# How an antibody Fv meets a Rhizobium DUF982 protein

The starting design is an antibody Fv that sits across helices and neighbouring loops of its target, a DUF982 domain-containing protein from an unclassified Rhizobium. All structures and binding effects here are computed, not measured.

Target: MINWSNSVEIVFNPAREIRVISNLHDAAQCLLHRWPSKTGKAYSKARTACLNALEGHIPAYYAREAFIAAATEANILRSA

Starting design: VH: EVQLVQSGAEVKKPGASVKVSCKASGYSFTSYWIYWVRQAPGQGLEWIGEISPSSGDGNFNEKFKSRATLTVDTSTSTAYLELSSLRSEDTAVYYCARDELFAYWGQGTLVTVSS VL: DIQMTQSPSSLSASVGDRVTITCKASQNIIFFLAWFQQKPGKAPKGLIYSASTLQSGVPSRFSGSGSGTDFTLTISSLQPEDFATYYCQQDRSEPYTFGQGTKVEIK

Structure prediction before any mutation:
């Protein structure tokens, strides 16, 4: 499991479910199976980046930045 | 308790349409995607598509894209699958399931297409 | 589309046997692989997600392993209630695809 040194907090509405995302596994799971919409540009970039980082092709830091951008696009970013 | 309760069995003729309902309870309906899967008699499972109740966005298996419609009614917490231009090979049990991790499934709806 | 191939298609086993079912993906799916159990006339039941994580309430005799393209479901000591059909499914990319199933029968 590849951990980020700083976690990202997101909130899934309308239930207001807060999740603390601290690794690539959990980030990819949220993007694949819980994200509110799968059509955004930042979403597509984050999905690709997280999967590529899981395969060891890019650094985990880059995937974290892409994940933050996707959470911002979806208006679910709470803190980073 | 999370529950997905589907409409009853249907018998249809070739060329007709069918609309299967899936009523959700026990959780925030708009928080999770709804998946649709079917299983022909004695056969394996086939993913039809998915819909987000919050955004209305849907994704389809290309095999079904021209004939399948996924909708939701958030006021009744109900998801719908409509399949048009039915053929005998569409005879199957149709299931709804809630995403994240497919932990919750409806009981299935048998749709029989016969002449 | 990512093709999922299960092996064997069926097997016969006795209560207490160790049962192993394999699943091969046509492309790298990392660990985005789930296992389901289905009994006749019932909806599938999730057993394992992310290749090796047990669903809540699933007995510890079930385990999953593998990554990339080759995955295994193991039942360490088969019980009477475990006679069913088992399916793998990849959830890395749409369309989500299932293996053809493995029927586990009483010997």
């Amino acid at each position: 499991m590849i951990n980020w040194s700083n976690s990202v907090e997101i909130v899934f509405n309308p239930a207001r479910e807060i999740r603390v995302i601290s690794n690539l596994h959990d980030a990819a799971q949220c993007l694949l199976h819980r994200w509110p919409s799968k059509t955004g540009k930042a979403y597509s970039k984050a999905r690709t980046a997280c999967l590529n980082a899981l395969e060891g092709h890019i650094p985990a830091y880059y995937a974290r930045e892409a994940f933050i951008a996707a959470a911002t696009e979806a208006n679910i970013l709470r803190s980073a | 308790e999370v529950q997905l309760v589907q409409s009853g069995a249907e018998v249809k003729k070739p060329g007709a349409s069918v609309k299967v309902s899936c009523k959700a309870s026990g959780y925030s309906f708009t928080s999770y995607w709804i998946y649709w899967v079917r299983q022909a008699p004695g056969q394996g499972l086939e993913w039809i598509g998915e819909i987000s109740p919050s955004s209305g966005d849907g994704n389809f298996n290309e095999k079904f894209k021209s004939r399948a419609t996924l909708t939701v009614d958030t006021s009744t917490s109900t998801a719908y699958l409509e399949l048009s231009s039915l053929r005998s090979e569409d005879t199957a049990v149709y299931y709804c399931a809630r995403d994240e991790l497919f932990a919750y499934w409806g009981q299935g709806t048998l749709v029989t297409v016969s002449s | 589309d990512i093709q999922m191939t299960q092996s064997p298609s069926s097997l016969s086993a006795s209560v207490g046997d160790r049962v192993t079912i394999t699943c091969k993906a046509s492309q790298n799916i990392i660990f985005f692989l789930a296992w389901f159990q289905q009994k006749p006339g019932k909806a599938p039941k999730g057993l394992i997600y992310s290749a090796s994580t047990l669903q809540s309430g699933v007995p510890s005799r079930f385990s999953g392993s593998g990554s990339g393209t080759d995955f295994t479901l193991t039942i360490s000591s088969l019980q009477p209630e475990d006679f069913a059909t088992y399916y793998c499914q990849q959830d890395r990319s749409e369309p989500y695809t299932f293996g053809q199933g493995t029927k586990v029968e009483i010997k």

Numbering is sequential along each chain. Binder residues carry HC (heavy chain) or LC (light chain); all others belong to the target.

The heavy chain follows the target from His33 to Lys38, with HC Glu50 pairing with Lys38 and HC Glu100 with Arg19 and Arg34. LC Ile30, LC Phe31 and LC Phe32 cover a helical patch that includes Ala28, Leu32, Leu51 and Leu54. Each mutant is built on and compared with the current lead, initially this design.

## The light-chain rim

Q: What does LC N28D + LC S93F, in CDR-L1 and CDR-L3, do?

A: It is predicted to bind far worse. The original side chains only graze Glu55 and Arg47, respectively, and the mutant cannot be placed reliably. An acid near Glu55 may be repelled, but neither substitution is isolated.

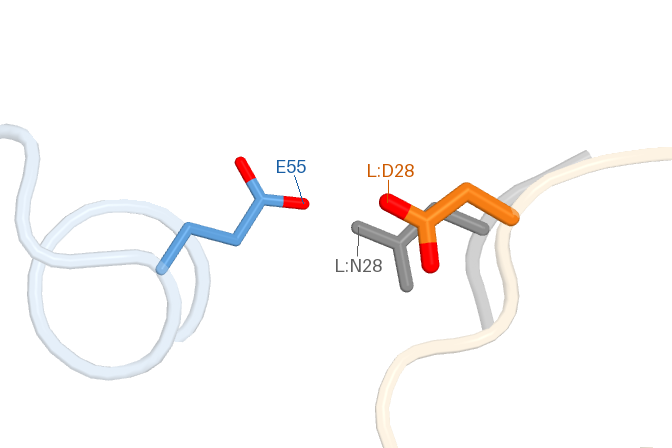
LC N28D beside Glu55, with the old side chain gray, the new one orange and target residues blue. These views use one predicted model apiece and draw its polar contacts as dashes; some don't hold up in repeat predictions, and the text doesn't count them.

Q: How does LC S50T, in CDR-L2, fare?

A: Predicted binding is far worse. LC Ser50 hydrogen-bonds to Gln29. Threonine keeps a hydroxyl, so its extra methyl may crowd the site, though there is no dependable structure to confirm this.

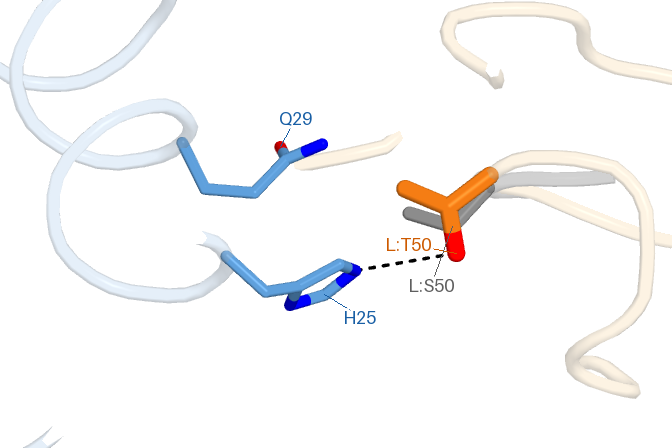
LC S50T with His25 and Gln29.

## Around the Pro36 loop

Q: What follows from HC S31D + HC S52I, in CDR-H1 and CDR-H2?

A: The pair is predicted to bind worse. HC Asp31 keeps the backbone hydrogen bond to Arg34 and adds a salt bridge, but lies near the negative Glu17. HC Ile52 trades a hydrogen bond to the Pro36 backbone for packing against Pro36 and Ser37. HC Trp33 gains packing, while the light chain loses bonds to Arg47. Repulsion and lost polar contacts may outweigh the gains.

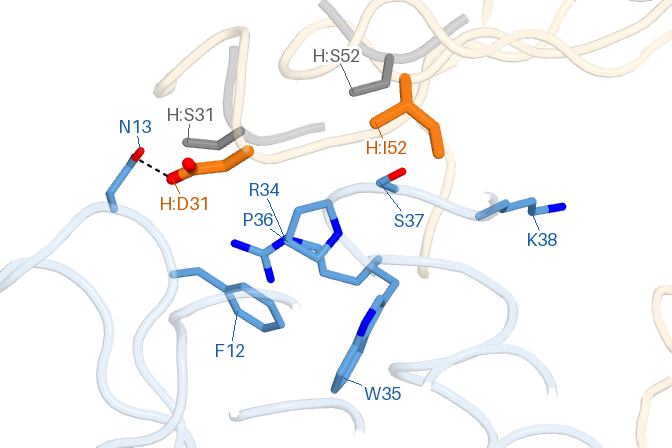
HC S31D + HC S52I with target residues including Arg34, Pro36 and Ser37.

Q: And HC S55E + LC R92H, in CDR-H2 and CDR-L3?

A: This mutant is also expected to bind worse. HC Glu55 rests against Pro36 and Ser37 without serine's hydrogen bond to the Pro36 backbone. LC His92 keeps the backbone bond to Arg47 and meets Leu51, but forfeits the salt bridge to target Glu55. The added packing apparently does not repay these losses.

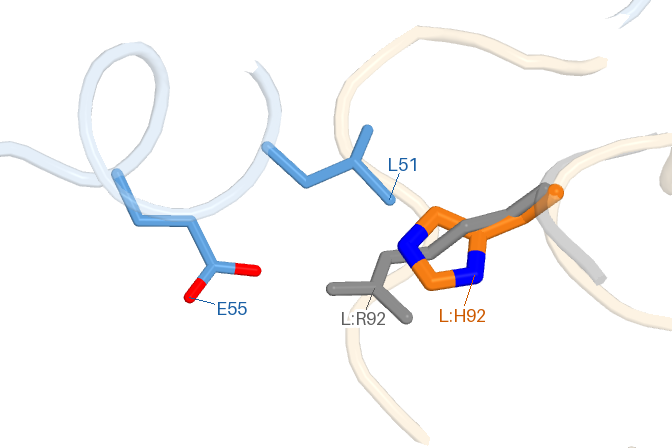
LC R92H with target Leu51 and Glu55.

## The centre and its edges

Q: What happens with HC E100A, in CDR-H3?

A: Binding is predicted to be far worse. HC Glu100 bridges Arg19 and Arg34, which alanine has neither the charge nor the reach to do. That is the likely cause, although the mutant's placement is uncertain.

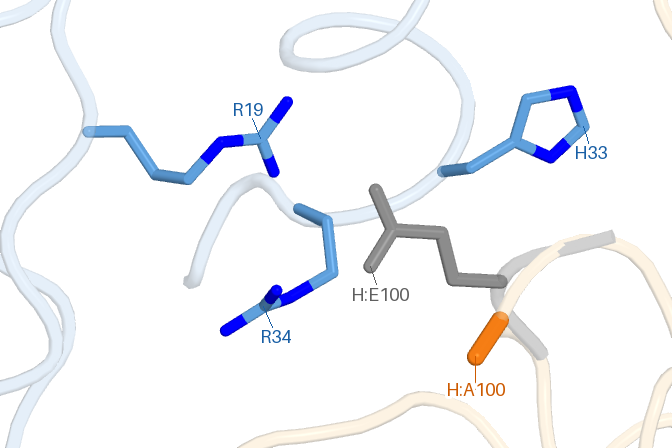
HC E100A with Arg19, His33 and Arg34.

Q: What about HC N59R + LC F32Y, in CDR-H2 and CDR-L1?

A: Together they are predicted to bind far worse, with no trustworthy pose. HC Asn59 brushes Lys38, where arginine could be repelled. LC Phe32 lies against Ala28, Leu32, Leu51 and Leu54, where burying a hydroxyl could be costly. Either or both may be responsible.

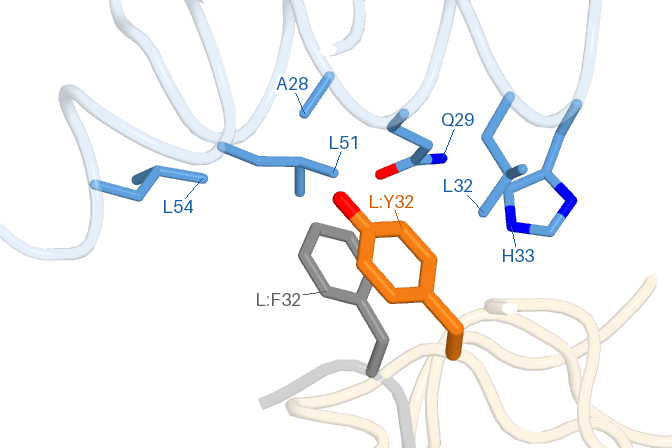
LC F32Y with target residues including Ala28, Leu32, Leu51 and Leu54.

Q: How does HC W33N, in CDR-H1, compare?

A: It comes out worse in predicted binding. Tryptophan hydrogen-bonds to the Trp35 backbone and leans on Lys38, whereas asparagine hardly reaches either. Bonds to Pro36, His33 and Arg47 disappear elsewhere, despite a new backbone bond from HC Glu100 to His33. The large ring seems to help seat the binder.

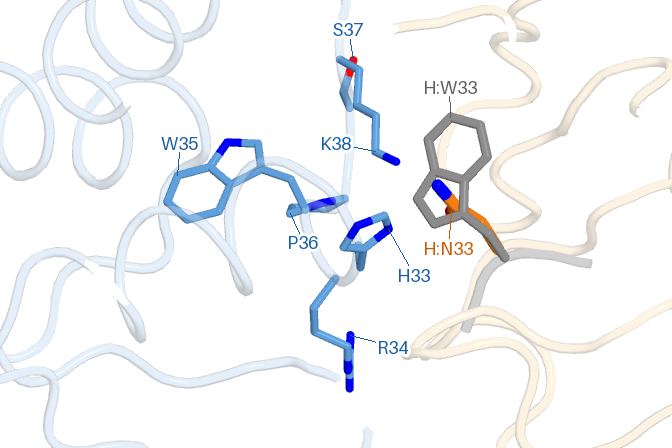
HC W33N with the target stretch from His33 to Lys38.

Q: What is the effect of LC N28V, in CDR-L1?

A: Predicted binding is about the same. Both side chains merely skim Glu55, suggesting that little depends on this contact. The starting design remains the current lead.

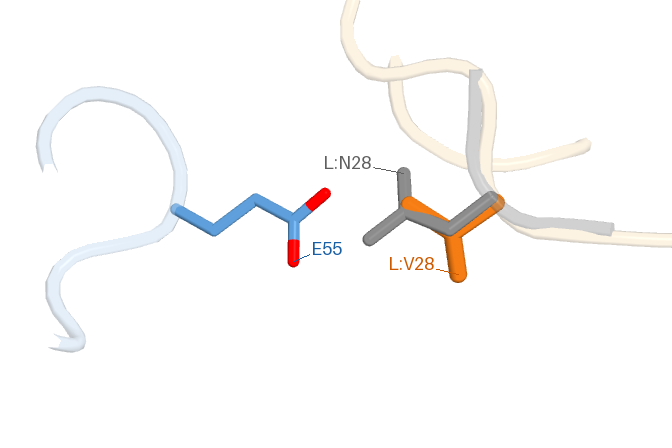
LC N28V beside Glu55.

## From His33 to Thr39

Q: Where does HC D57E + LC D91L, in CDR-H2 and CDR-L3, land?

A: It is predicted to bind better and becomes the current lead. The longer HC Glu57 keeps the hydrogen bond to Ser37, adds one to the Lys38 backbone and lies against Lys38 and Thr39. LC Leu91 still touches His33, now hydrogen-bonding through its backbone. HC Tyr32 gains a bond to Glu17, while HC Ser52 and HC Ser55 lose theirs to Pro36, and HC Asp99 its bond to His33. Extra reach and a less polar neighbour for His33 may both help.

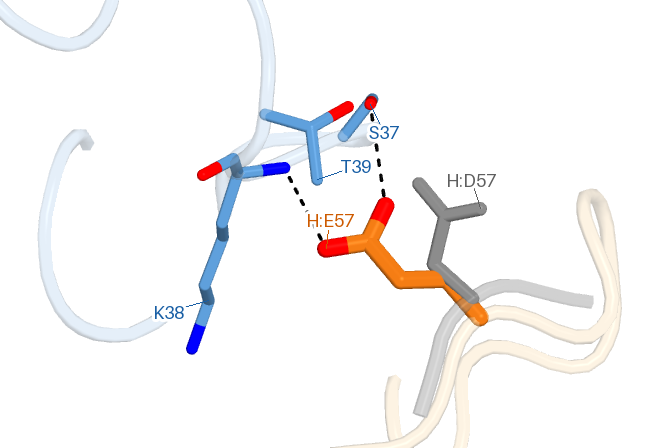
HC D57E with Ser37, Lys38 and Thr39.

Q: What comes of HC S52L + HC E100V, in CDR-H2 and CDR-H3?

A: The prediction is worse binding. HC Leu52 packs against Pro36, which serine now scarcely meets. HC Val100 retains contact with His33 but gives up the salt bridges to Arg19 and Arg34. As with alanine, the missing charge is the likely problem.

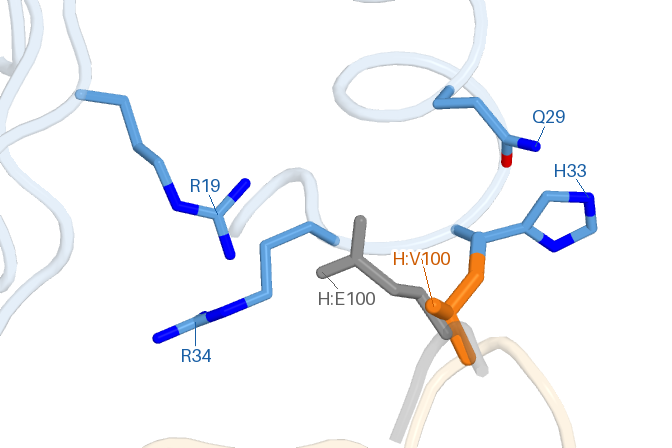
HC E100V with Arg19, Gln29, His33 and Arg34.

Q: How does HC D99E, in CDR-H3, turn out?

A: This mutant is predicted to bind better, and the substitution is kept. Aspartate only grazes His33, whereas glutamate hydrogen-bonds to it and forms a salt bridge with Lys38. One more methylene appears to bring the charge within range, even though HC Glu100 loses its bridge to Arg34.

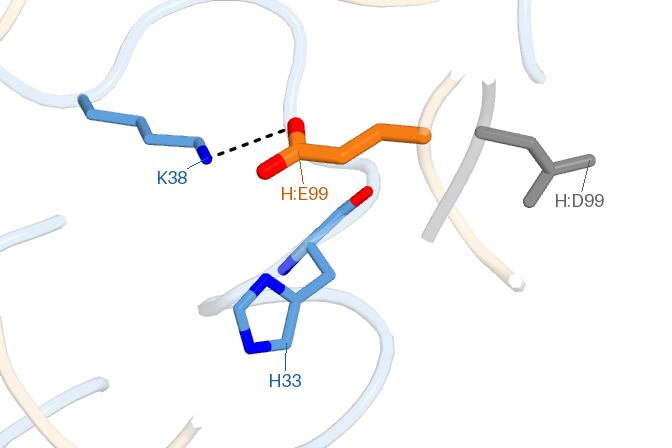
HC D99E with His33 and Lys38.

## Beside Arg34 and Arg47

Q: What does HC Y32W, in CDR-H1, bring?

A: Worse binding is predicted. Both rings rest on Arg34, but tryptophan loses the hydrogen bond to Glu17, which suggests that tyrosine's hydroxyl matters more than ring size.

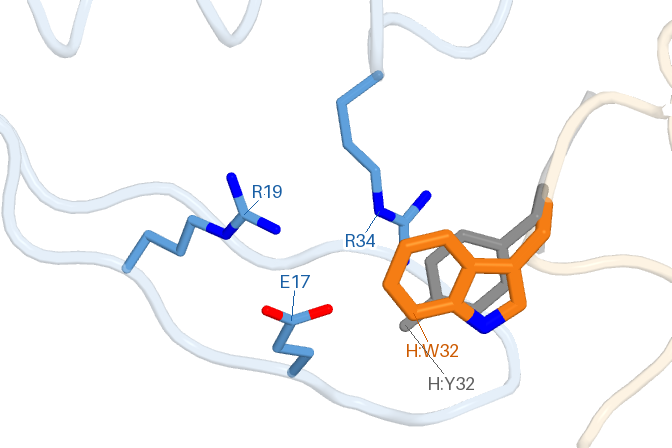
HC Y32W with Glu17, Arg19 and Arg34.

Q: And HC S31G + LC S93D, in CDR-H1 and CDR-L3?

A: The pair is predicted to bind better, and both join the current lead. HC Gly31 sheds serine's hydrogen bonds to the Asn13 and Ala15 backbones but keeps its backbone bond to Arg34. LC Asp93 turns a glancing contact with Arg47 into a salt bridge. HC Ser28 now meets Pro14, and HC Glu100 regains its bridge to Arg34. The charge pairs plausibly help, though neither substitution can be credited alone.

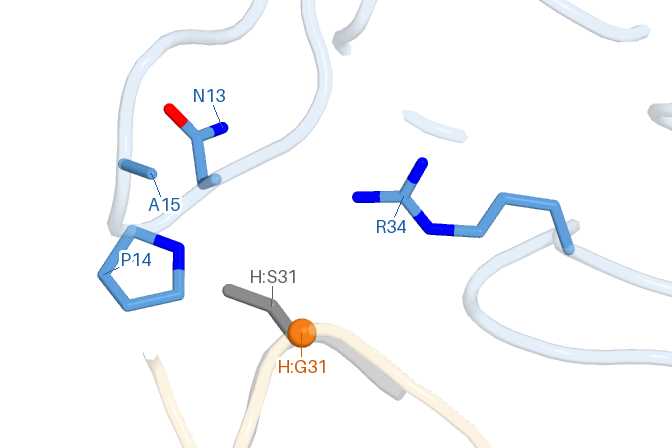
HC S31G with Asn13, Pro14, Ala15 and Arg34.

## The leucine patch

Q: How does LC F32H, in CDR-L1, fare?

A: It is predicted to bind far worse. In the current lead, LC Phe32 covers Ala28, Leu32 and Leu51. The mutant yields no reliable complex, but a smaller, polar ring probably suits this greasy surface poorly.

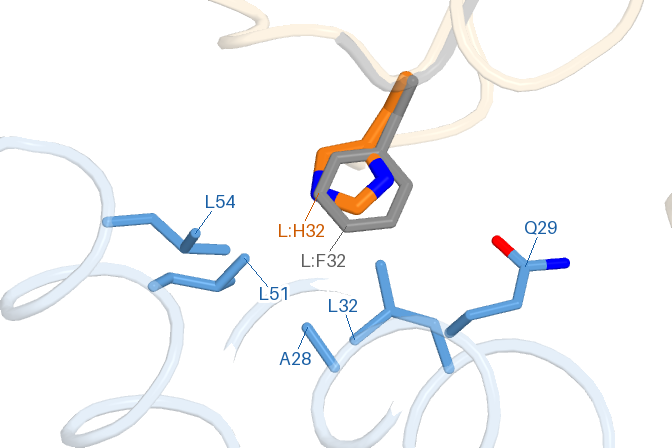
LC F32H laid onto the earlier design's pose, with target residues including Ala28, Leu32 and Leu51.

Q: What happens with LC F32I + LC L91D, in CDR-L1 and CDR-L3?

A: Predicted binding is again far worse. LC Ile32 reaches Leu32 but misses Ala28 and Leu51. The restored LC Asp91 touches and hydrogen-bonds to His33, while HC Glu100 and LC Tyr96 lose their packing there. New contacts from LC Ser50 to Gln29 and LC Arg92 to Leu51 apparently fail to compensate. The patch may need phenylalanine's shape as well as its hydrophobicity, although the reversion could share the blame.

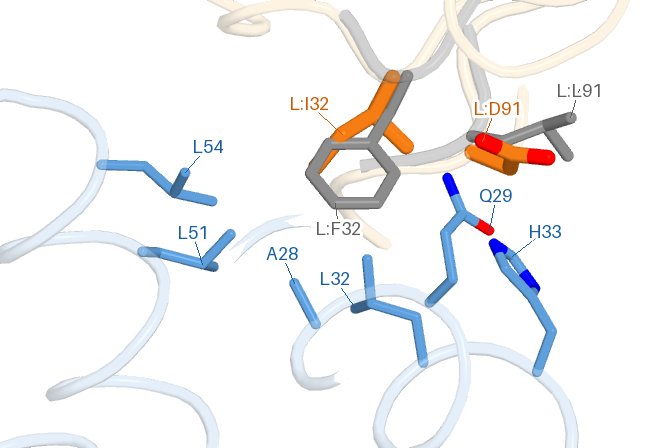
LC F32I + LC L91D with target residues including Ala28, Leu32, His33 and Leu51.

## The whole interface

The best design carries HC S31G + HC D57E + HC D99E + LC D91L + LC S93D and is predicted to bind far better than the start.

Final design: VH: EVQLVQSGAEVKKPGASVKVSCKASGYSFTGYWIYWVRQAPGQGLEWIGEISPSSGEGNFNEKFKSRATLTVDTSTSTAYLELSSLRSEDTAVYYCAREELFAYWGQGTLVTVSS VL: DIQMTQSPSSLSASVGDRVTITCKASQNIIFFLAWFQQKPGKAPKGLIYSASTLQSGVPSRFSGSGSGTDFTLTISSLQPEDFATYYCQQLRDEPYTFGQGTKVEIK

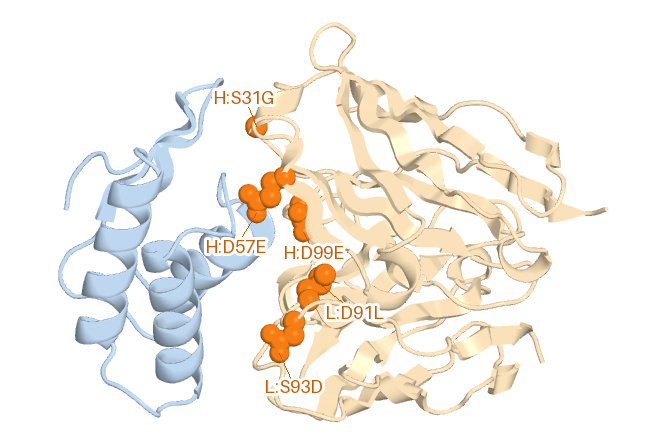
The final complex, with the target pale blue, the binder pale orange and side chains that differ from the start as orange spheres.

The predictions favor acids that reach the target's basic residues: HC Glu100 for Arg19 and Arg34, and HC Glu99 alongside HC Glu50 for Lys38. LC Asp93 at Arg47, HC Glu57 along Ser37 to Thr39, LC Leu91 against His33 and HC Gly31 are favored too, though only as members of pairs.

They also favor particular aromatics: LC Phe32 on the leucine patch, HC Trp33 by Trp35 and Lys38, and HC Tyr32 between Glu17 and Arg34. They argue against exchanging these rings, removing the charge of HC Glu100 or branching LC Ser50 and, less certainly, against bulky hydrophobic replacements for HC Ser52 or new acids beside target Glu17 and Glu55.